# Reviewing a helical minibinder against YcfA

A histidine on one strand of the bacterial protein YcfA marks this binding site. It follows a short glycine-serine loop, and the site extends across neighbouring strands and a second histidine-bearing loop to a largely hydrophobic stretch of helix. The binder, a 93-residue minibinder, meets this surface with its third and fourth helices.

Target sequence: MKSISGKQLCKIVEQKGWVLKRITGSHHIYENPELEQILSIPVHRNQDLKVGTLRALMKIARLSEEDLL

Starting binder sequence: SLQRIKELLEIMRSLLSPGLKKAYDKKANNVKKVLGKKGFSVDEGQNEVEEVAIVVVLRIDELIAAGDKKKRKELEKAYEDFLRASHDFILNQ

Here is the predicted structure of the unmutated complex.
């Protein structure tokens, strides 16, 4: 599958109800109040995430490839 | 500093389940190896930190499911300190 940037993933999870709580280093730390769960997204300008990293973050965020469109 | 990063890696390790420790140890050793090299690239350092970050977030998810708020908060604090220390070290080398 084609990867996306951490910045793009941040926008997608925000649309899915994840709330940005803080930025720690290069990681944008999100929480989903309905899940009581955190999500840590690395953001390096417009650089695409490694596919393995993206897949792991999608699993935690409960996203499908369709959600990335 | 690299020493602070190593300390935080040990603190986070102490909060892991047995099932995650093997994968974690491999990734934590890679962080120490890469960040200990003279002249590692920023991308190389960030990639290794991200590998550790994935395991830690999986553990946080386990602690949420178990309802262990005390260990969850302890791990979250060490994790955010690790991300900050690693970021600063990688960019200031």
């Amino acid at each position: 599958m084609k990867s996306i940037s951490g910045k793009q993933l941040c926008k997608i999870v925000e649309q899915k109800g994840w709330v940005l709580k803080r930025i720690t280093g290069s990681h944008h730390i999100y929480e989903n109040p309905e899940l009581e769960q955190i999500l840590s997204i690395p953001v390096h300008r417009n650089q695409d995430l490694k596919v393995g990293t993206l897949r792991a973050l999608m699993k935690i965020a409960r996203l499908s490839e369709e959600d990335l469109l | 500093s690299l020493q602070r990063i190593k300390e935080l890696l040990e603190i986070m390790r102490s909060l892991l389940s047995p099932g995650l420790k093997k994968a974690y140890d491999k990734k934590a050793n890679n962080v120490k190896k890469v960040l200990g090299k003279k002249g590692f690239s920023v991308d190389e350092g960030q990639n290794e930190v991200e590998e550790v970050a994935i395991v830690v977030v999986l553990r946080i998810d386990e602690l949420i499911a178990a309802g262990d708020k005390k260990k969850r908060k302890e791990l979250e604090k060490a994790y955010e300190d690790f991300l900050r220390a690693s970021h600063d070290f990688i960019l200031n080398q």

All structures and outcomes here are predictions, with no measured affinities behind them. Each variant is made from the running best and compared with it, beginning with the starting design.

## The nonpolar contacts of helices 3 and 4

Valine in place of the binder's Ile60, together with phenylalanine in place of its Leu83, ranks worse. In the starting design, Ile60 on helix 3 rests against target Ile38, and Leu83 on helix 4 lies against target Thr24 and His27. The variant cannot be placed reliably on the target, so its contacts are unknown. Valine may fall short or the aromatic ring may crowd the strand, but the effects cannot be separated.

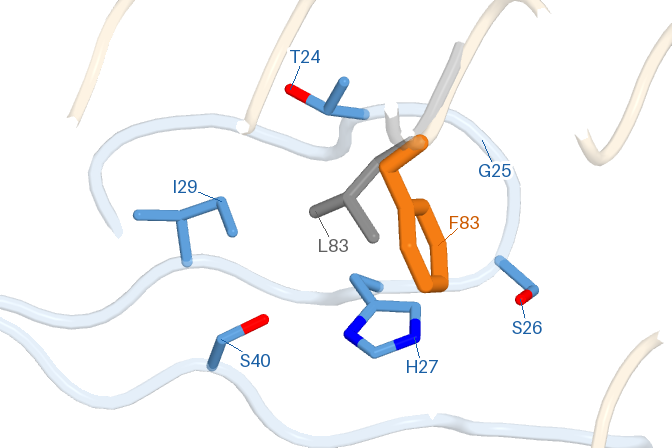
Phenylalanine in place of binder Leu83, overlaid on the earlier pose near target Thr24, His27 and Ile29, with the old side chain gray, the new one orange and target residues blue. Dashes in these pictures mark polar contacts in a single prediction; the text follows the consensus of the predictions, so the two can differ.

## The polar positions of helix 3

Aspartate in place of binder Asn47, with glutamine in place of Asp61, comes out far ahead in the prediction. Asn47 only grazes target Lys50, whereas Asp47 settles against it, bringing a negative charge to a positive one. Asp61 hydrogen-bonds to target Gln37. Gln61 instead lies against target Gln37 and Ile60 and hydrogen-bonds to the backbone of target Ile38, a plausible role for an amide that can both donate and accept.

Elsewhere, binder Tyr79 gains a hydrogen bond to target His27, and binder Glu80 gains one to target Thr24. The binder gives up the Gln46 hydrogen bond to target His44, the Glu51 salt bridge to target Lys50 and the Val57 contact with target Ile60. Neither substitution can take the credit alone, and both are carried into the new running best.

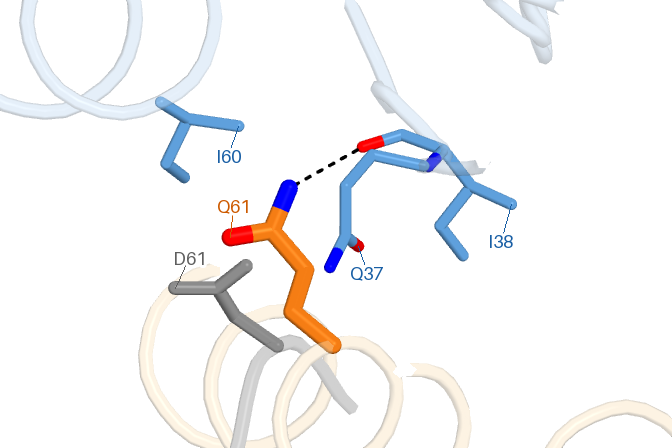
Glutamine in place of binder Asp61, with target Gln37, Ile38 and Ile60.

## Helix 4 along the target's strands

Aspartate in place of binder Glu80 is predicted to be neutral. The shorter acid keeps the salt bridge to target Arg22 and still touches Thr24, although it no longer packs against the former or hydrogen-bonds to the latter. Binder Tyr79 also loses its bond to target His27. The charge pairing may matter more here than reach. The running best keeps Glu80.

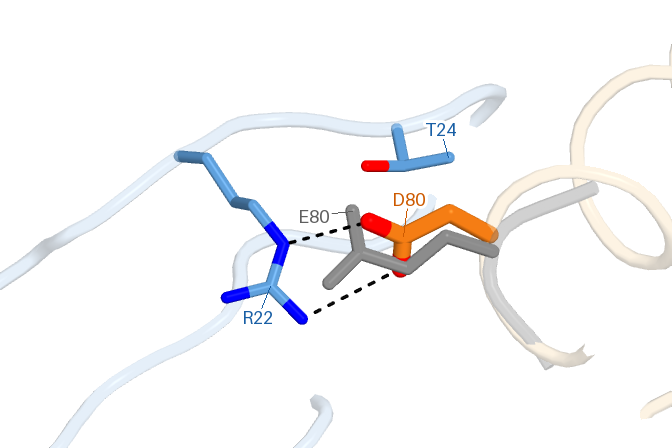
Aspartate in place of binder Glu80, with target Arg22 and Thr24.

With arginine in place of binder Tyr79, the design ranks far worse. Tyrosine lies against target Ser40 and hydrogen-bonds to both Ser40 and His27, while arginine retains only the bond to Ser40. A flexible, charged chain probably cannot reproduce the way a rigid ring covers the strand while holding a polar group in position.

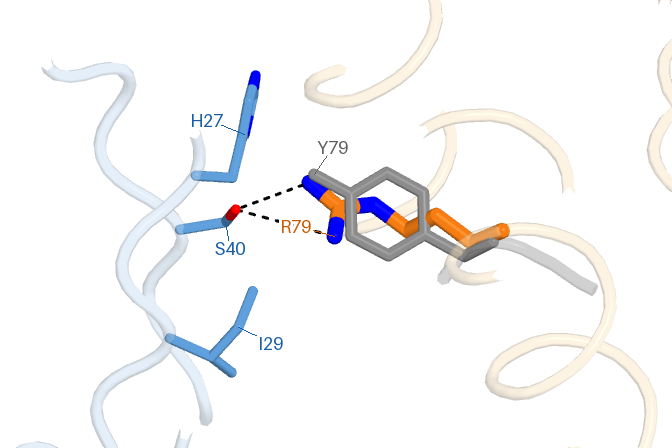
Arginine in place of binder Tyr79, near target His27, Ile29 and Ser40.

Lysine in place of binder Leu83 is predicted to be strongly deleterious. Leucine sits against target Thr24 and His27, but the lysine variant yields no trustworthy arrangement of the complex to compare with it. A likely explanation is the cost of drawing a charged group out of water into a spot suited to a compact hydrocarbon.

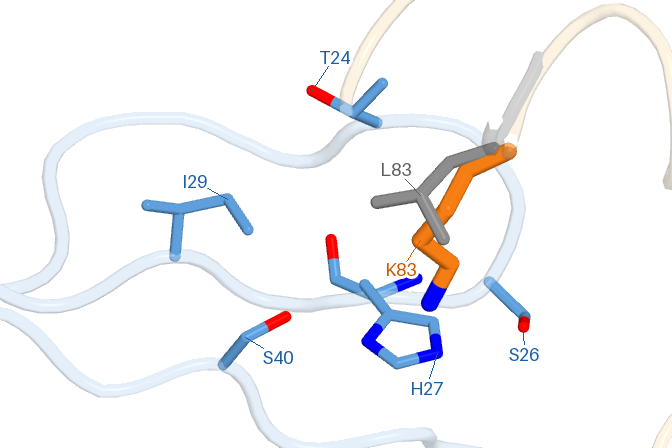
Lysine in place of binder Leu83, overlaid on the earlier pose near target Thr24, His27 and Ile29.

## Around the glycine-serine loop

Glutamine in place of binder His87 is expected to hurt. The histidine, near the end of helix 4, rests on target Gly25 and Ser26, and glutamine keeps only the Gly25 contact. Farther away, binder Leu58 parts from target Ile60. A flat ring may fit this loop of small residues better than a flexible amide does.

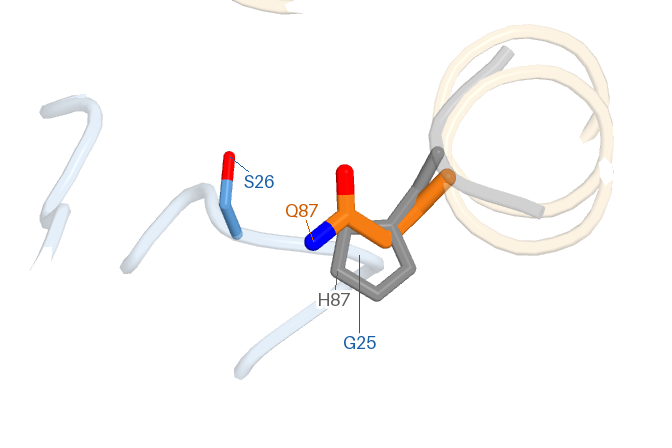
Glutamine in place of binder His87, beside target Gly25 and Ser26.

A variant with lysine in place of binder Glu50 and serine in place of Leu83 falls far behind in the prediction. Glu50, on helix 3, lies against target Pro42, and Leu83 against target Thr24 and His27. Neither replacement holds a consistent contact. The binder shifts, and its Ile54, Ile64 and Tyr79 lose their packing against target Ala56, Gln37 and Ser40, respectively. The charge reversal, the loss of nonpolar bulk or both could be responsible.

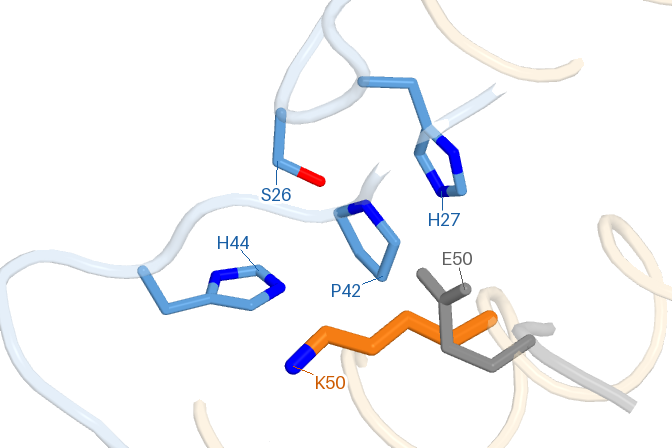
Lysine in place of binder Glu50, with target Ser26, His27, Pro42 and His44.

Methionine in place of binder His87 is predicted to be very harmful. It touches target Gly25 and Ser26 just as histidine does, so the local contacts do not explain the result. Elsewhere, binder Glu80 loses its packing against target Arg22 and its hydrogen bond to Thr24, while binder Gln46 regains its bond to target His44. Taken with the glutamine result, this suggests that histidine's particular shape and polarity matter.

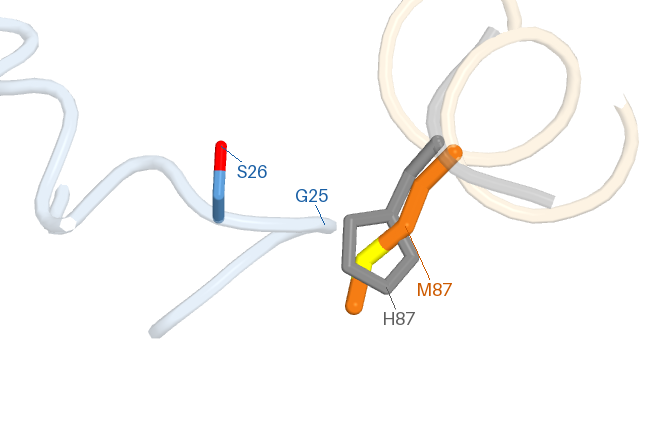
Methionine in place of binder His87, beside target Gly25 and Ser26.

Putting lysine in place of binder Arg84 gives a design that ranks worse. From helix 4, arginine leans on target Thr24, which lysine hardly reaches, and binder Glu80 loses its hydrogen bond to the same threonine. Since the positive charge is preserved, arginine's length and broad guanidinium group are the likelier assets.

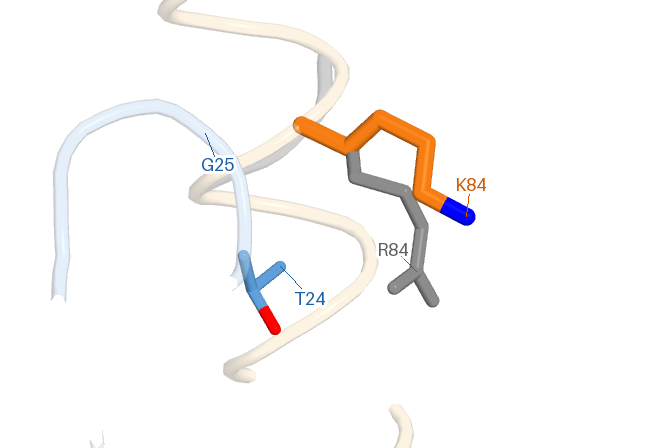
Lysine in place of binder Arg84, near target Thr24 and Gly25.

## The end of helix 3

Valine in place of binder Ile64 comes out behind in the prediction. Isoleucine lies against target Gln37 and Ile38, whereas valine touches Glu36 instead. Both side chains are branched and nonpolar, but valine is a carbon smaller and appears to trade a hydrophobic partner for a less suitable acidic one.

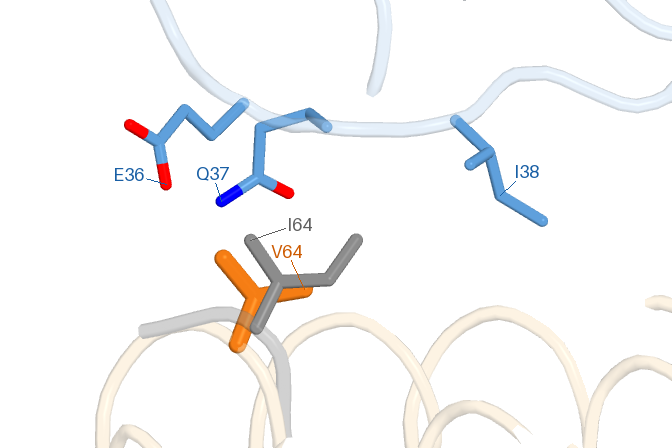
Valine in place of binder Ile64, with target Glu36, Gln37 and Ile38.

## The middle of helix 4

Histidine in place of binder Arg84 ranks far worse. Like lysine, it makes only glancing contact with target Thr24, and the hydrogen bond from binder Glu80 to that residue disappears again. Binder Leu58 also leaves target Ile60. Both replacements at position 84 are consistent with a need for arginine's reach.

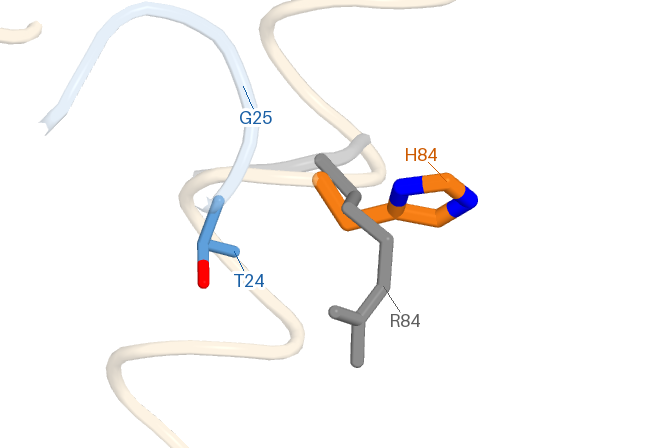
Histidine in place of binder Arg84, near target Thr24 and Gly25.

Phenylalanine in place of binder Tyr79 is predicted to be deleterious. The ring still rests on target Ser40, but without a hydroxyl it cannot hydrogen-bond to Ser40 or His27. As in the arginine variant, binder Glu80 loses its bond to target Thr24 and binder Ile64 leaves target Gln37. The setback is smaller than with arginine, suggesting that ring and hydroxyl each contribute.

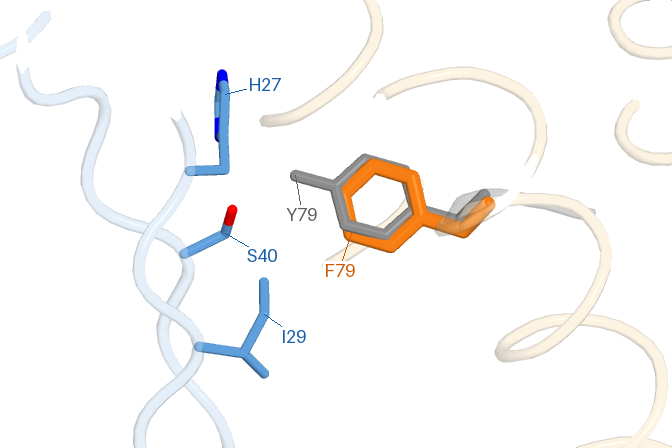
Phenylalanine in place of binder Tyr79, near target His27, Ile29 and Ser40.

## Helix 3 beside the target's histidines

Tyrosine in place of binder Gln46 is expected to hurt. Either side chain lies against target His44, and no other contact changes. The larger ring finds no new partner, but the contacts leave the poorer ranking unexplained.

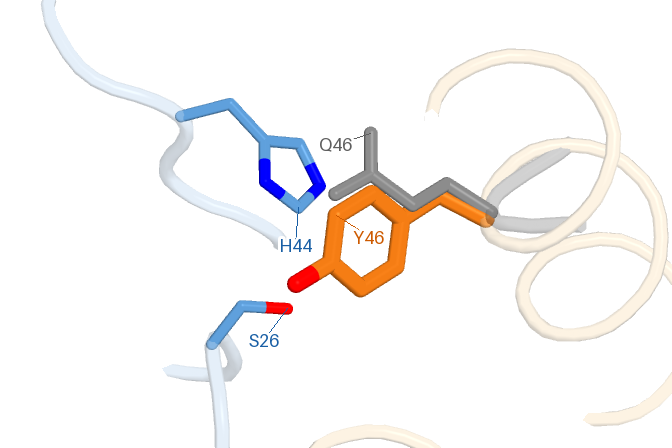
Tyrosine in place of binder Gln46, with target Ser26 and His44.

Aspartate in place of binder Glu50 is predicted to be beneficial. In the running best, glutamate only rests against target Pro42. Aspartate keeps that contact and adds hydrogen bonds to target His27 and His44, while binder His87 gains one to target Ser26. With the charge unchanged, the gain is probably geometric: the shorter chain holds its carboxylate where the histidines can donate to it. Asp50 joins the running best.

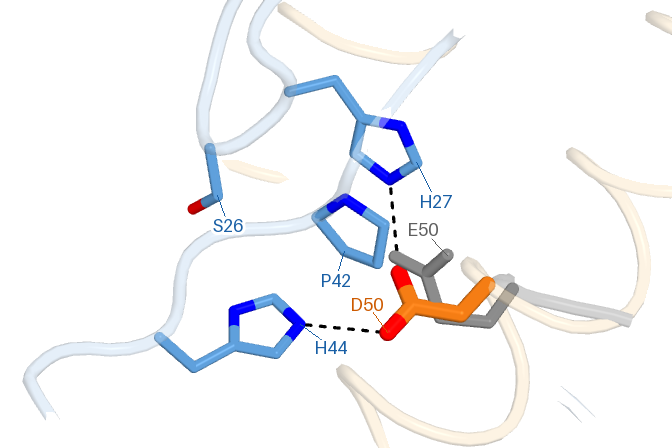
Aspartate in place of binder Glu50, with target Ser26, His27, Pro42 and His44.

Tyrosine in place of binder Gln46, now alongside Asp50, ranks worse. The contact with target His44 persists, but binder His87 loses its new hydrogen bond to target Ser26. That loss is unlikely to be the whole reason, because the same substitution also falls behind in a design that lacks this bond.

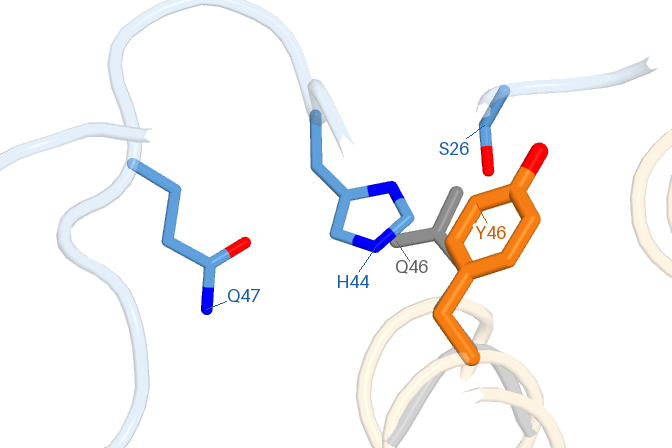
Tyrosine in place of binder Gln46, with target Ser26, His44 and Gln47.

## Helix 3 against the strand backbone

Asparagine in place of binder Gln61 comes out ahead in the prediction and is carried forward. Both amides lie against target Gln37 and hydrogen-bond to the backbone of Ile38, so the differences appear elsewhere. Binder Val57 now meets target Ile38, and binder Arg72 on helix 4 forms a salt bridge with target Glu31. Making the same bond with a shorter side chain may let the helices settle closer.

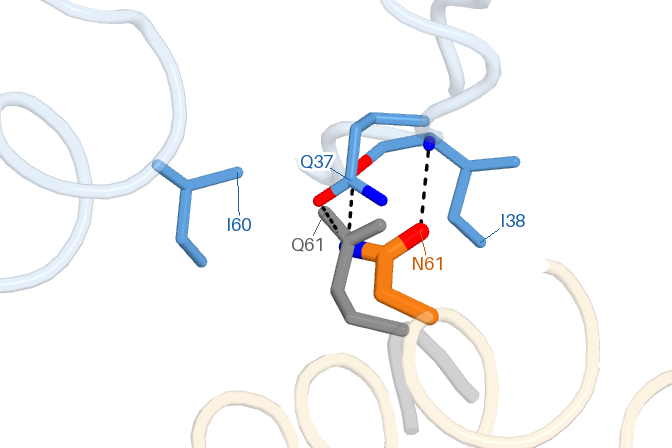
Asparagine in place of binder Gln61, with target Gln37, Ile38 and Ile60.

## The whole interface

The best design overall has aspartate in place of Asn47, aspartate in place of Glu50 and asparagine in place of the original Asp61. It ranks far better than the start, and its interface is predicted with confidence.

Final binder sequence: SLQRIKELLEIMRSLLSPGLKKAYDKKANNVKKVLGKKGFSVDEGQDEVDEVAIVVVLRINELIAAGDKKKRKELEKAYEDFLRASHDFILNQ

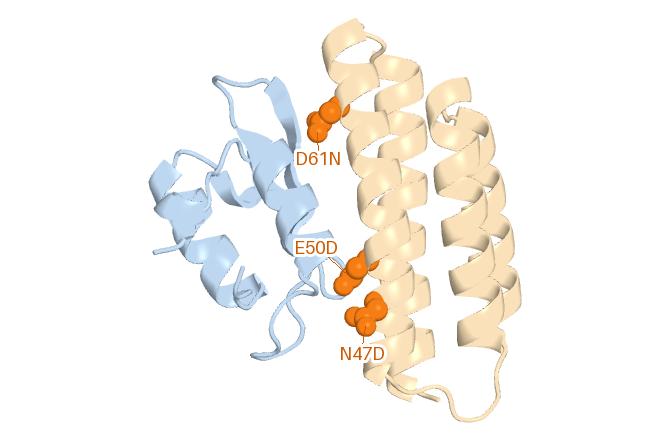
The final complex, with the target pale blue, the binder pale orange and the side chains that differ from the start as orange spheres.

## What YcfA wants from a binder

On helix 3, the predictions favor short polar side chains at specific partners. Binder Asp50 bridges target His27 and His44, and Asn61 reaches the backbone of target Ile38. Asp47 forms a salt bridge with target Lys50, although its contribution is never isolated. The binder's nonpolar residues fill the space between, with Ile54 on target Ala56 and Leu57, Leu58 on target Ile60, and binder Val57 and Ile60 on target Ile38. Isoleucine is preferred to valine at binder position 64, and glutamine to tyrosine at 46.

On helix 4, they favor a hydroxyl-bearing ring at position 79 for target His27 and Ser40, leucine at 83 against target Thr24 and His27, arginine at 84 over Thr24, and histidine at 87 on the glycine-serine loop. Position 80 accepts either acid opposite target Arg22.

The single substitutions predicted to hurt most are arginine at binder position 79, lysine at 83, histidine at 84 and methionine at 87, and the pairing of lysine at 50 with serine at 83 is also strongly disfavored. Shortening a side chain by one carbon has to be judged site by site: it is expected to help at 50 and 61, make little difference at 80 and hurt at 64.